Scientist: A tryptophan in a loop stands out at this site on the target, a DUF1064 domain-containing protein from metagenomes. The target sequence is MRWTEEQYETFRKGREKRRPAPVKKRDGMNKTEAAYGEHLEMLKKAGEIVDYRFEPLKLRLADKTYYNPDYLVIYPGHFEIHEVKGFWRDDARLKIKVAAEMFPWFLFRAIQRDGKGWRYEEF

The starting design, a 71-residue minibinder, is MTTKELLKFAGEYLEEFENIDISEEDIEFLEKQFKRAEKSVANGNFPSKEAEKRHNILAAFIEYIKEKRKR

Predicted complex (target, then binder):
Amino acid sequence: MRWTEEQYETFRKGREKRRPAPVKKRDGMNKTEAAYGEHLEMLKKAGEIVDYRFEPLKLRLADKTYYNPDYLVIYPGHFEIHEVKGFWRDDARLKIKVAAEMFPWFLFRAIQRDGKGWRYEEF
Amino acid sequence: MTTKELLKFAGEYLEEFENIDISEEDIEFLEKQFKRAEKSVANGNFPSKEAEKRHNILAAFIEYIKEKRKR
Repeated sequence: MRWTEEQYETFRKGREKRRPAPVKKRDGMNKTEAAYGEHLEMLKKAGEIVDYRFEPLKLRLADKTYYNPDYLVIYPGHFEIHEVKGFWRDDARLKIKVAAEMFPWFLFRAIQRDGKGWRYEEF
Repeated sequence: MTTKELLKFAGEYLEEFENIDISEEDIEFLEKQFKRAEKSVANGNFPSKEAEKRHNILAAFIEYIKEKRKR
């Protein structure tokens, strides 16, 4: 069904009036991930990293068990997977540990907000 | 390593590589940035044997995906 211009405007205006509460999505970029992306952009502009990419690939860890890394970060001479954590859950740490063992050519790091900066944990 | 050597090396990691799902757009990005990052390493000097091995496995992964997609 094709929308008329009036139907589209009504739909658009209804969405603009709505101020949805922040919805934490399992696969979406949250505020902390976005802030880290801004940090990576600064590092790229400063020449400290070559480039970065959000959600670059999907890793199958076991049957029906997947891990979607937040960021691929390209350094001179090596690649890192950076996982941004606002809140640690036991299963999240386990998935990263398994991924680091299965795919040891990616260096895995967990990234947490630490005051005005960032804290890194290596796996 | 040569392309032929990389493809043979990729055979050693087929199980692991098959567990990585990557779009065509993302593999093109990865290959582009791998070449840029490689040029940033002074004449292929790696800080360790482990770093060199990781580099070669990633190169093999890229060649694996490219070969798979020629079909």

What surrounds that tryptophan?

Colleague: The target's W105 belongs to a largely hydrophobic surface with L57, I74, F79 and F103, bordered by charged D51, R53 and R60. Three binder helices and a loop cover it. Every structure and outcome here is computed, not measured.

Scientist: In the binder's second helix, E25 and D26 form salt bridges with the target's R53, and D26 also touches P56. Is binding predicted to be lost with E25M+D26A?

Colleague: No, it's preserved. Both replacements only graze R53, and the binder's R36 loses its bridge to the target's D51, so these charge pairs seem dispensable. We keep the starting design.

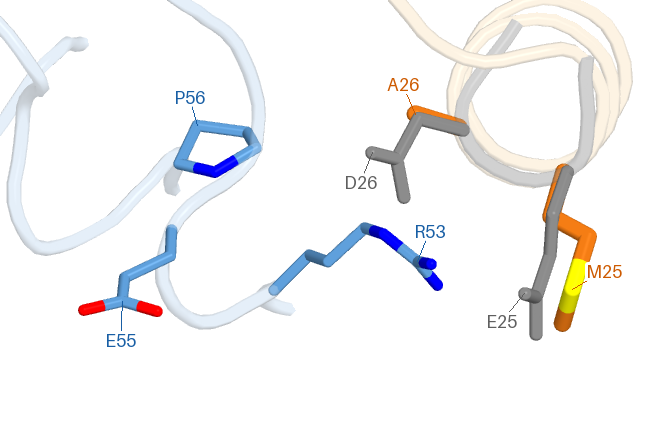
E25M+D26A near the target's R53, E55 and P56, with old side chains gray, new ones orange and target residues blue. Here and below, any dashes link polar atoms that lie close in one sampled model; the description keeps to bonds found in a majority of the models.

Scientist: In the first helix, E16 touches the target's W105, while N19 lies against F103 and hydrogen-bonds to R60, including backbone to backbone. Is E16D+N19P expected to increase affinity?

Colleague: No, a large decrease is expected, with no reliable placement of the binder. Proline lacks an amide hydrogen and strains helices, so it may disrupt the pairing with R60, though E16D could contribute.

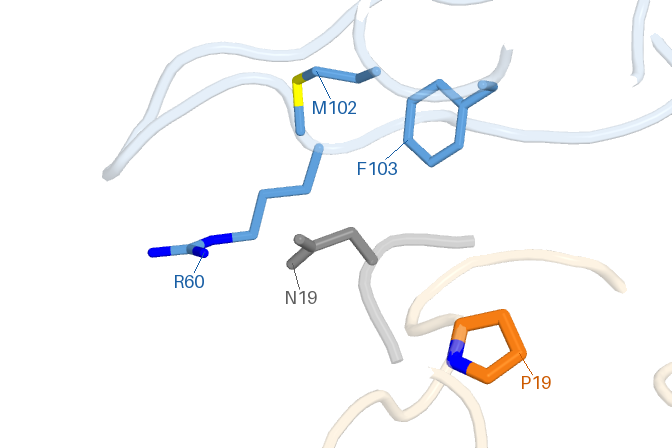
N19P overlaid beside the target's R60, M102 and F103.

Scientist: A37, in the second helix, makes a backbone hydrogen bond with the target's G77. If we introduce A37S, should we expect improvement?

Colleague: Yes, improvement is expected. Serine keeps that bond and adds hydrogen bonds to the backbone of the target's Y75 and G77. A small hydroxyl probably suits this loop's exposed polar groups. This candidate becomes the best design so far.

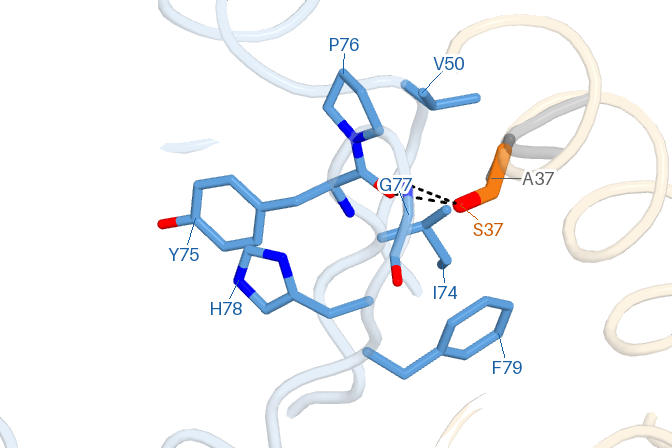
A37S beside the target's Y75, P76 and G77.

Scientist: F17, in the first helix, rests on the target's W105, and L30, in the second, on F79. After F17H+L30K, does the modelled binder bind more or less avidly?

Colleague: Much less avidly, it seems, and no dependable pose emerges. Polar or charged groups probably suit these aromatic partners poorly, but either mutation could be responsible.

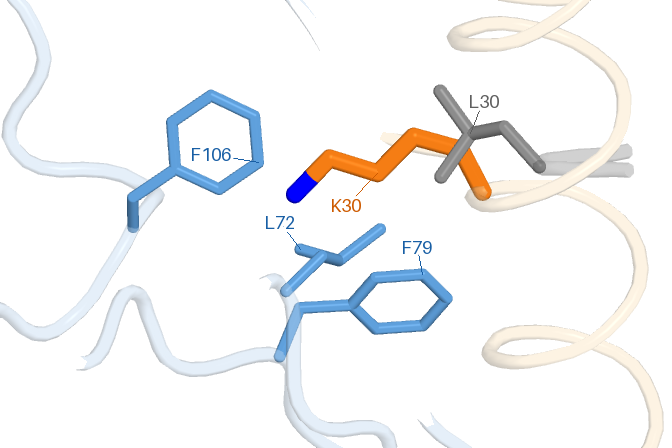
L30K overlaid beside the target's L72, F79 and F106.

Scientist: L7 in the first helix and K68 in the third have no lasting target contact. In which direction does L7I+K68I push predicted binding?

Colleague: Nowhere; it stays put. I7 reaches the target's Q7 and I68 its F11, but these contacts outside the main site apparently add little. Neither mutation is kept.

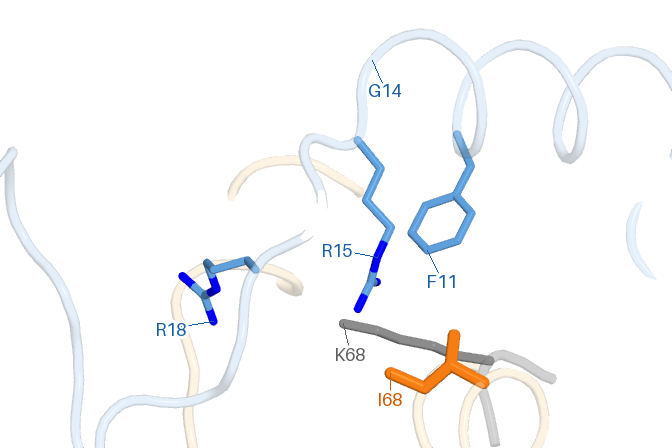
K68I near the target's F11, G14, R15 and R18.

Scientist: N19 bonds with the target's R60, and R54, in the third helix, lies against W105 and L107. Is predicted binding lost with N19L+R54K?

Colleague: Yes, it declines sharply. K54 hydrogen-bonds to the backbone of the target's P104 and F106, but the binder shifts, L19 scarcely reaches R60, and E16 leaves F103 and W105. Losing the R60 pairing may outweigh the new bonds, although neither mutation is isolated.

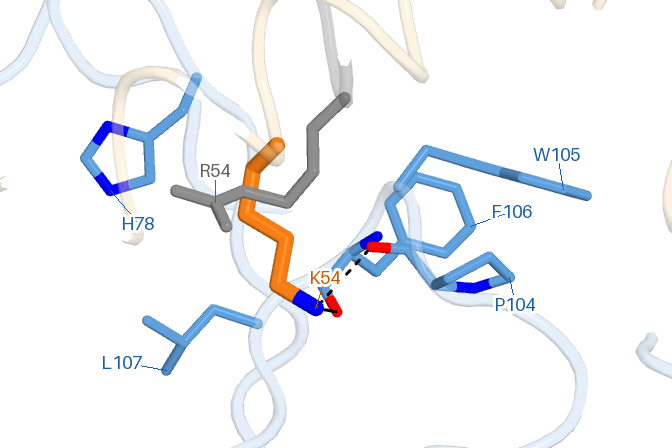
R54K beside the target's P104, W105, F106 and L107.

Scientist: F17 sits on the target's W105, while E67, in the third helix, has no regular partner. Is F17I+E67Q expected to raise affinity?

Colleague: No, a decrease is expected. I17 still touches W105, and Q67 stays clear of the target. I suspect a flat ring fits the tryptophan better than a branched side chain does.

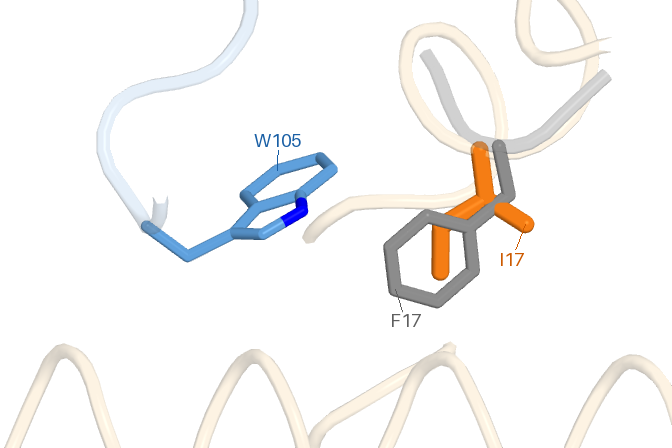
F17I beside the target's W105.

Scientist: R36, in the second helix, touches the target's V50 and forms a salt bridge with D51. Should we expect R36A to improve the binder?

Colleague: No, expect no meaningful change. Alanine gives up the bridge and only brushes V50, while S37 picks up the target's F79. Water may compete with that bridge, limiting its value. The best design so far still carries only A37S.

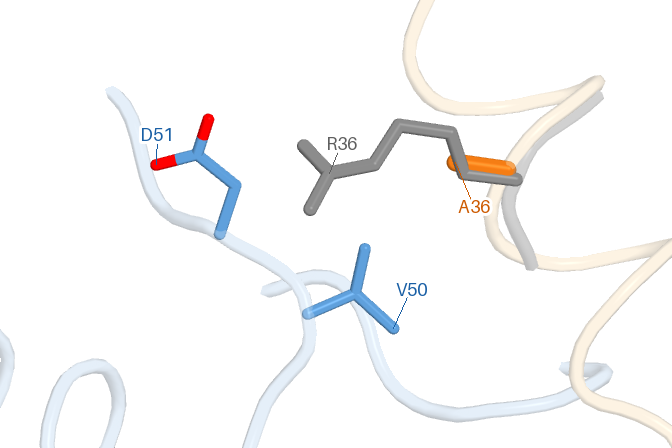
R36A beside the target's V50 and D51.

Scientist: L30 touches the target's F79, and L58, in the third helix, touches F79, W105 and F106. After L30I+L58V, is modelled binding more or less avid?

Colleague: More avid, it seems. I30 adds the target's L72, V58 retains only F79, and the binder's F46 reaches G77. Reshaping the hydrophobic surface may let the helices settle better, though the credit can't be divided. Both mutations join the best design so far.

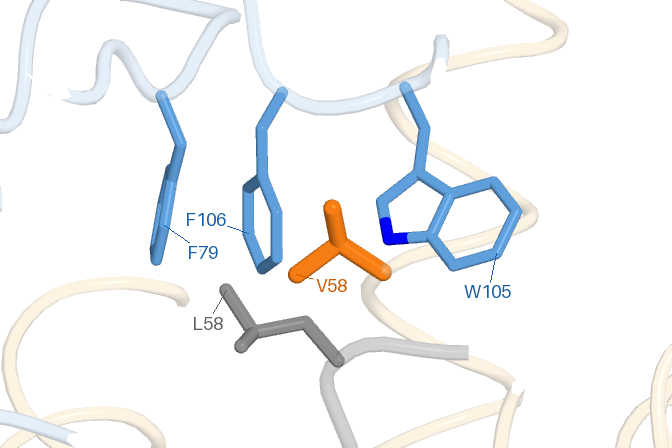
L58V beside the target's F79, W105 and F106.

Scientist: In the second helix, Q33 lies against the target's D51 and I74, and R36 meets V50 and D51. Which way does Q33L+R36N push predicted binding?

Colleague: Steeply downward. L33 keeps its neighbours, but N36 disengages, and S37 loses its backbone-to-backbone bond with the target's G77. Since R36A is tolerated, the missing arginine is an unlikely explanation. Leucine may suit charged D51 poorly, or asparagine may unsettle the helix.

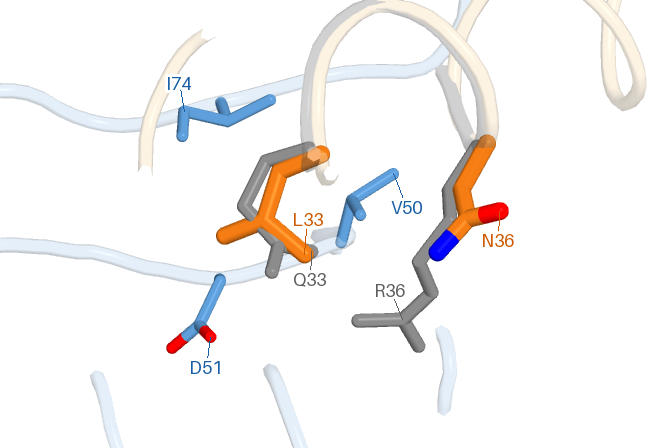
Q33L+R36N beside the target's V50, D51 and I74.

Scientist: I22, in the binder's first loop, touches the target's L57, and F34, in the second helix, touches F79. Is binding predicted to be lost with I22V+F34Y?

Colleague: No, it's gained. Both keep their partners, and the binder's H55 now hydrogen-bonds to the backbone of the target's G77, while I20 leaves L57 and R54 leaves L107. That bond may help, but the contacts don't reveal which mutation matters. Both are carried forward.

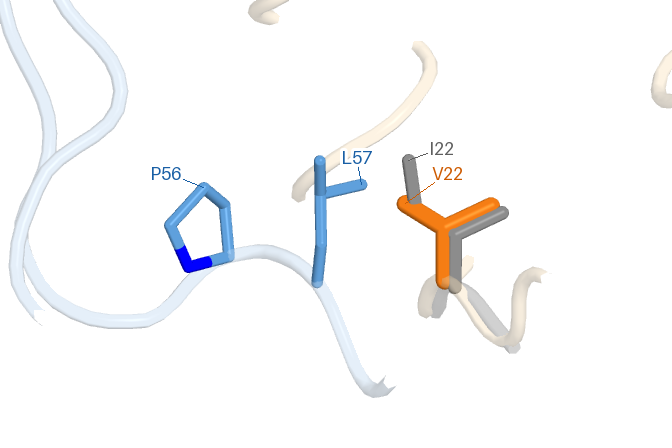
I22V beside the target's P56 and L57.

Scientist: S40, in the second helix, rests on the target's P76. Is S40L expected to increase affinity?

Colleague: No, no change is expected. Leucine touches the same proline and finds nothing else, so extra bulk seems to offer little. Serine stays.

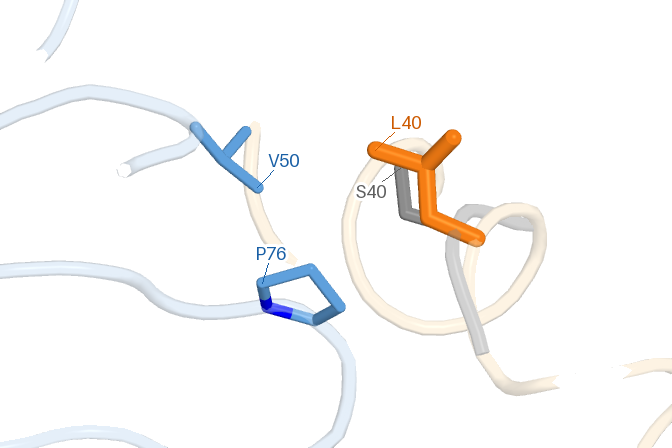
S40L beside the target's V50 and P76.

Scientist: E15, in the first helix, has no consistent target contact, and N19 engages R60 and F103. With E15D+N19E, should we expect improvement?

Colleague: No, expect much the same binding, so neither is adopted. D15 remains free. E19 keeps the backbone bond and the packing, and forms a salt bridge with the target's R60. Unlike the proline and leucine candidates, this one preserves the pairing, which may be what counts.

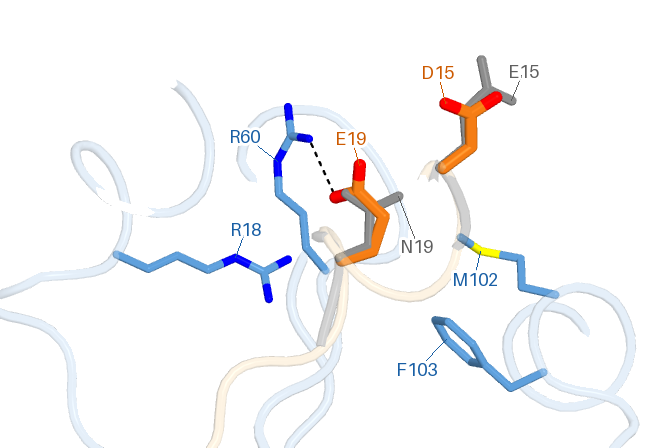
E15D+N19E near the target's R18, R60, M102 and F103.

Scientist: F17 contacts the target's W105, and F46, in the binder's second loop, contacts G77. After F17R+F46Y, does the modelled binder hold more or less avidly?

Colleague: Far less avidly, it seems. Y46 stays on G77, but R17 abandons W105 and merely skims R60. E16 also loses F103 and W105, and N19 loses a hydrogen bond to R60. Histidine, isoleucine and arginine at 17 all accompany declines, suggesting phenylalanine matters, though each comes with another mutation.

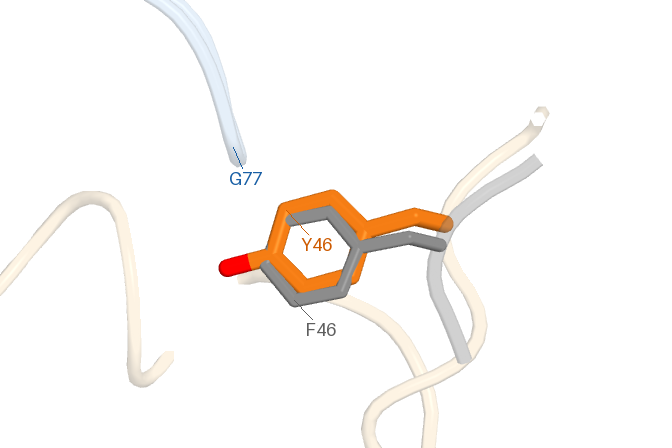
F46Y beside the target's G77.

Scientist: E16 touches the target's F103 and W105, and Q33 touches D51 and I74. In which direction does E16Q+Q33A move predicted binding?

Colleague: Neither; it holds level. Q16 keeps both aromatic partners, so the charge looks unnecessary. A33 retains only I74, suggesting the D51 contact is optional. The best design so far is unchanged.

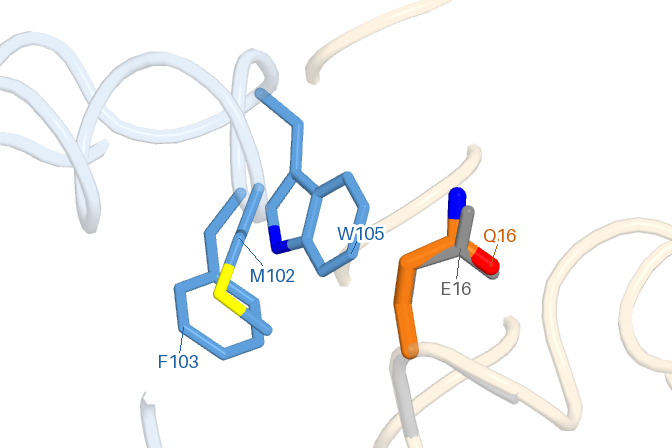
E16Q beside the target's M102, F103 and W105.

Scientist: R36 now touches just the target's V50, and V58 touches F79. Is predicted binding lost with R36K+V58S?

Colleague: Yes, it declines. Both keep their partners, but the binder shifts, F29 leaves the target's I74, and S37 loses bonds to Y75 and G77. Since position 36 tolerates alanine, the likelier cause is polar serine against F79.

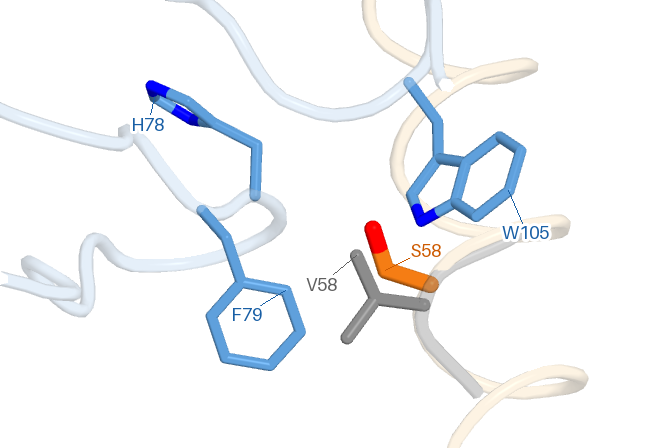
V58S beside the target's H78, F79 and W105.

Scientist: V22 touches the target's L57, and F29, in the second helix, spans D51, Y52, R53 and I74. Is V22I+F29Q expected to increase affinity?

Colleague: No, a decrease is expected. I22 still meets L57, but Q29 holds only R53, the pose moves, and I30 leaves F79. Losing the broad ring is a plausible cause, though undoing I22V may also cost something.

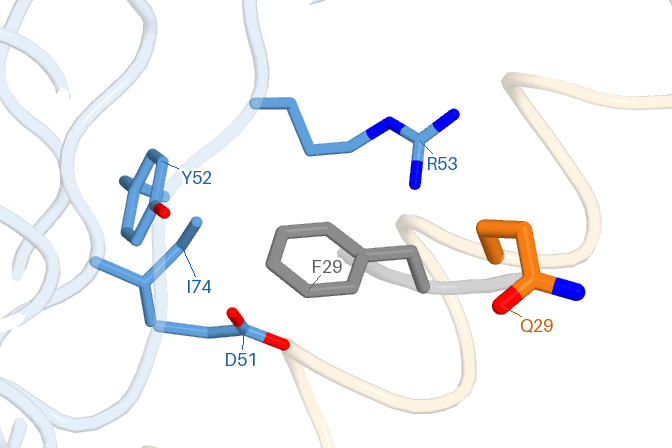
F29Q beside the target's D51, Y52, R53 and I74.

Scientist: Which design comes out best overall?

Colleague: The one carrying I22V+L30I+F34Y+A37S+L58V, predicted to bind far better than the start, with a confidently modelled interface. Its sequence is MTTKELLKFAGEYLEEFENIDVSEEDIEFIEKQYKRSEKSVANGNFPSKEAEKRHNIVAAFIEYIKEKRKR

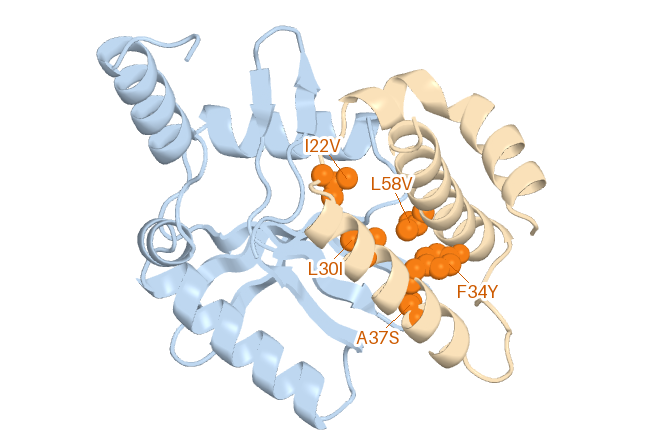
The final complex, with the target pale blue, the binder pale orange and side chains that differ from the start as orange spheres.

Scientist: So what does this target want from a binder?

Colleague: The predictions favor phenylalanine at binder position 17 against the target's W105, and at 29 across D51 to R53 and I74. Around the target's F79, they favor isoleucine at 30, tyrosine at 34 and valine at 58, with valine at 22 on L57, although these changes arrive in pairs.

They also favor hydrogen bonds to the target's backbone. Serine at 37, bonding to Y75 and G77, is the clearest single gain, and asparagine or glutamate at 19 preserves the pairing with R60. Salt bridges to R53 and D51, extra bulk at 40 and contacts outside the site appear to matter little. The predictions argue against polar replacements at 17, 29, 30 and 58, proline or leucine at 19, and Q33L+R36N, with the caution that each judgment rests on paired mutations.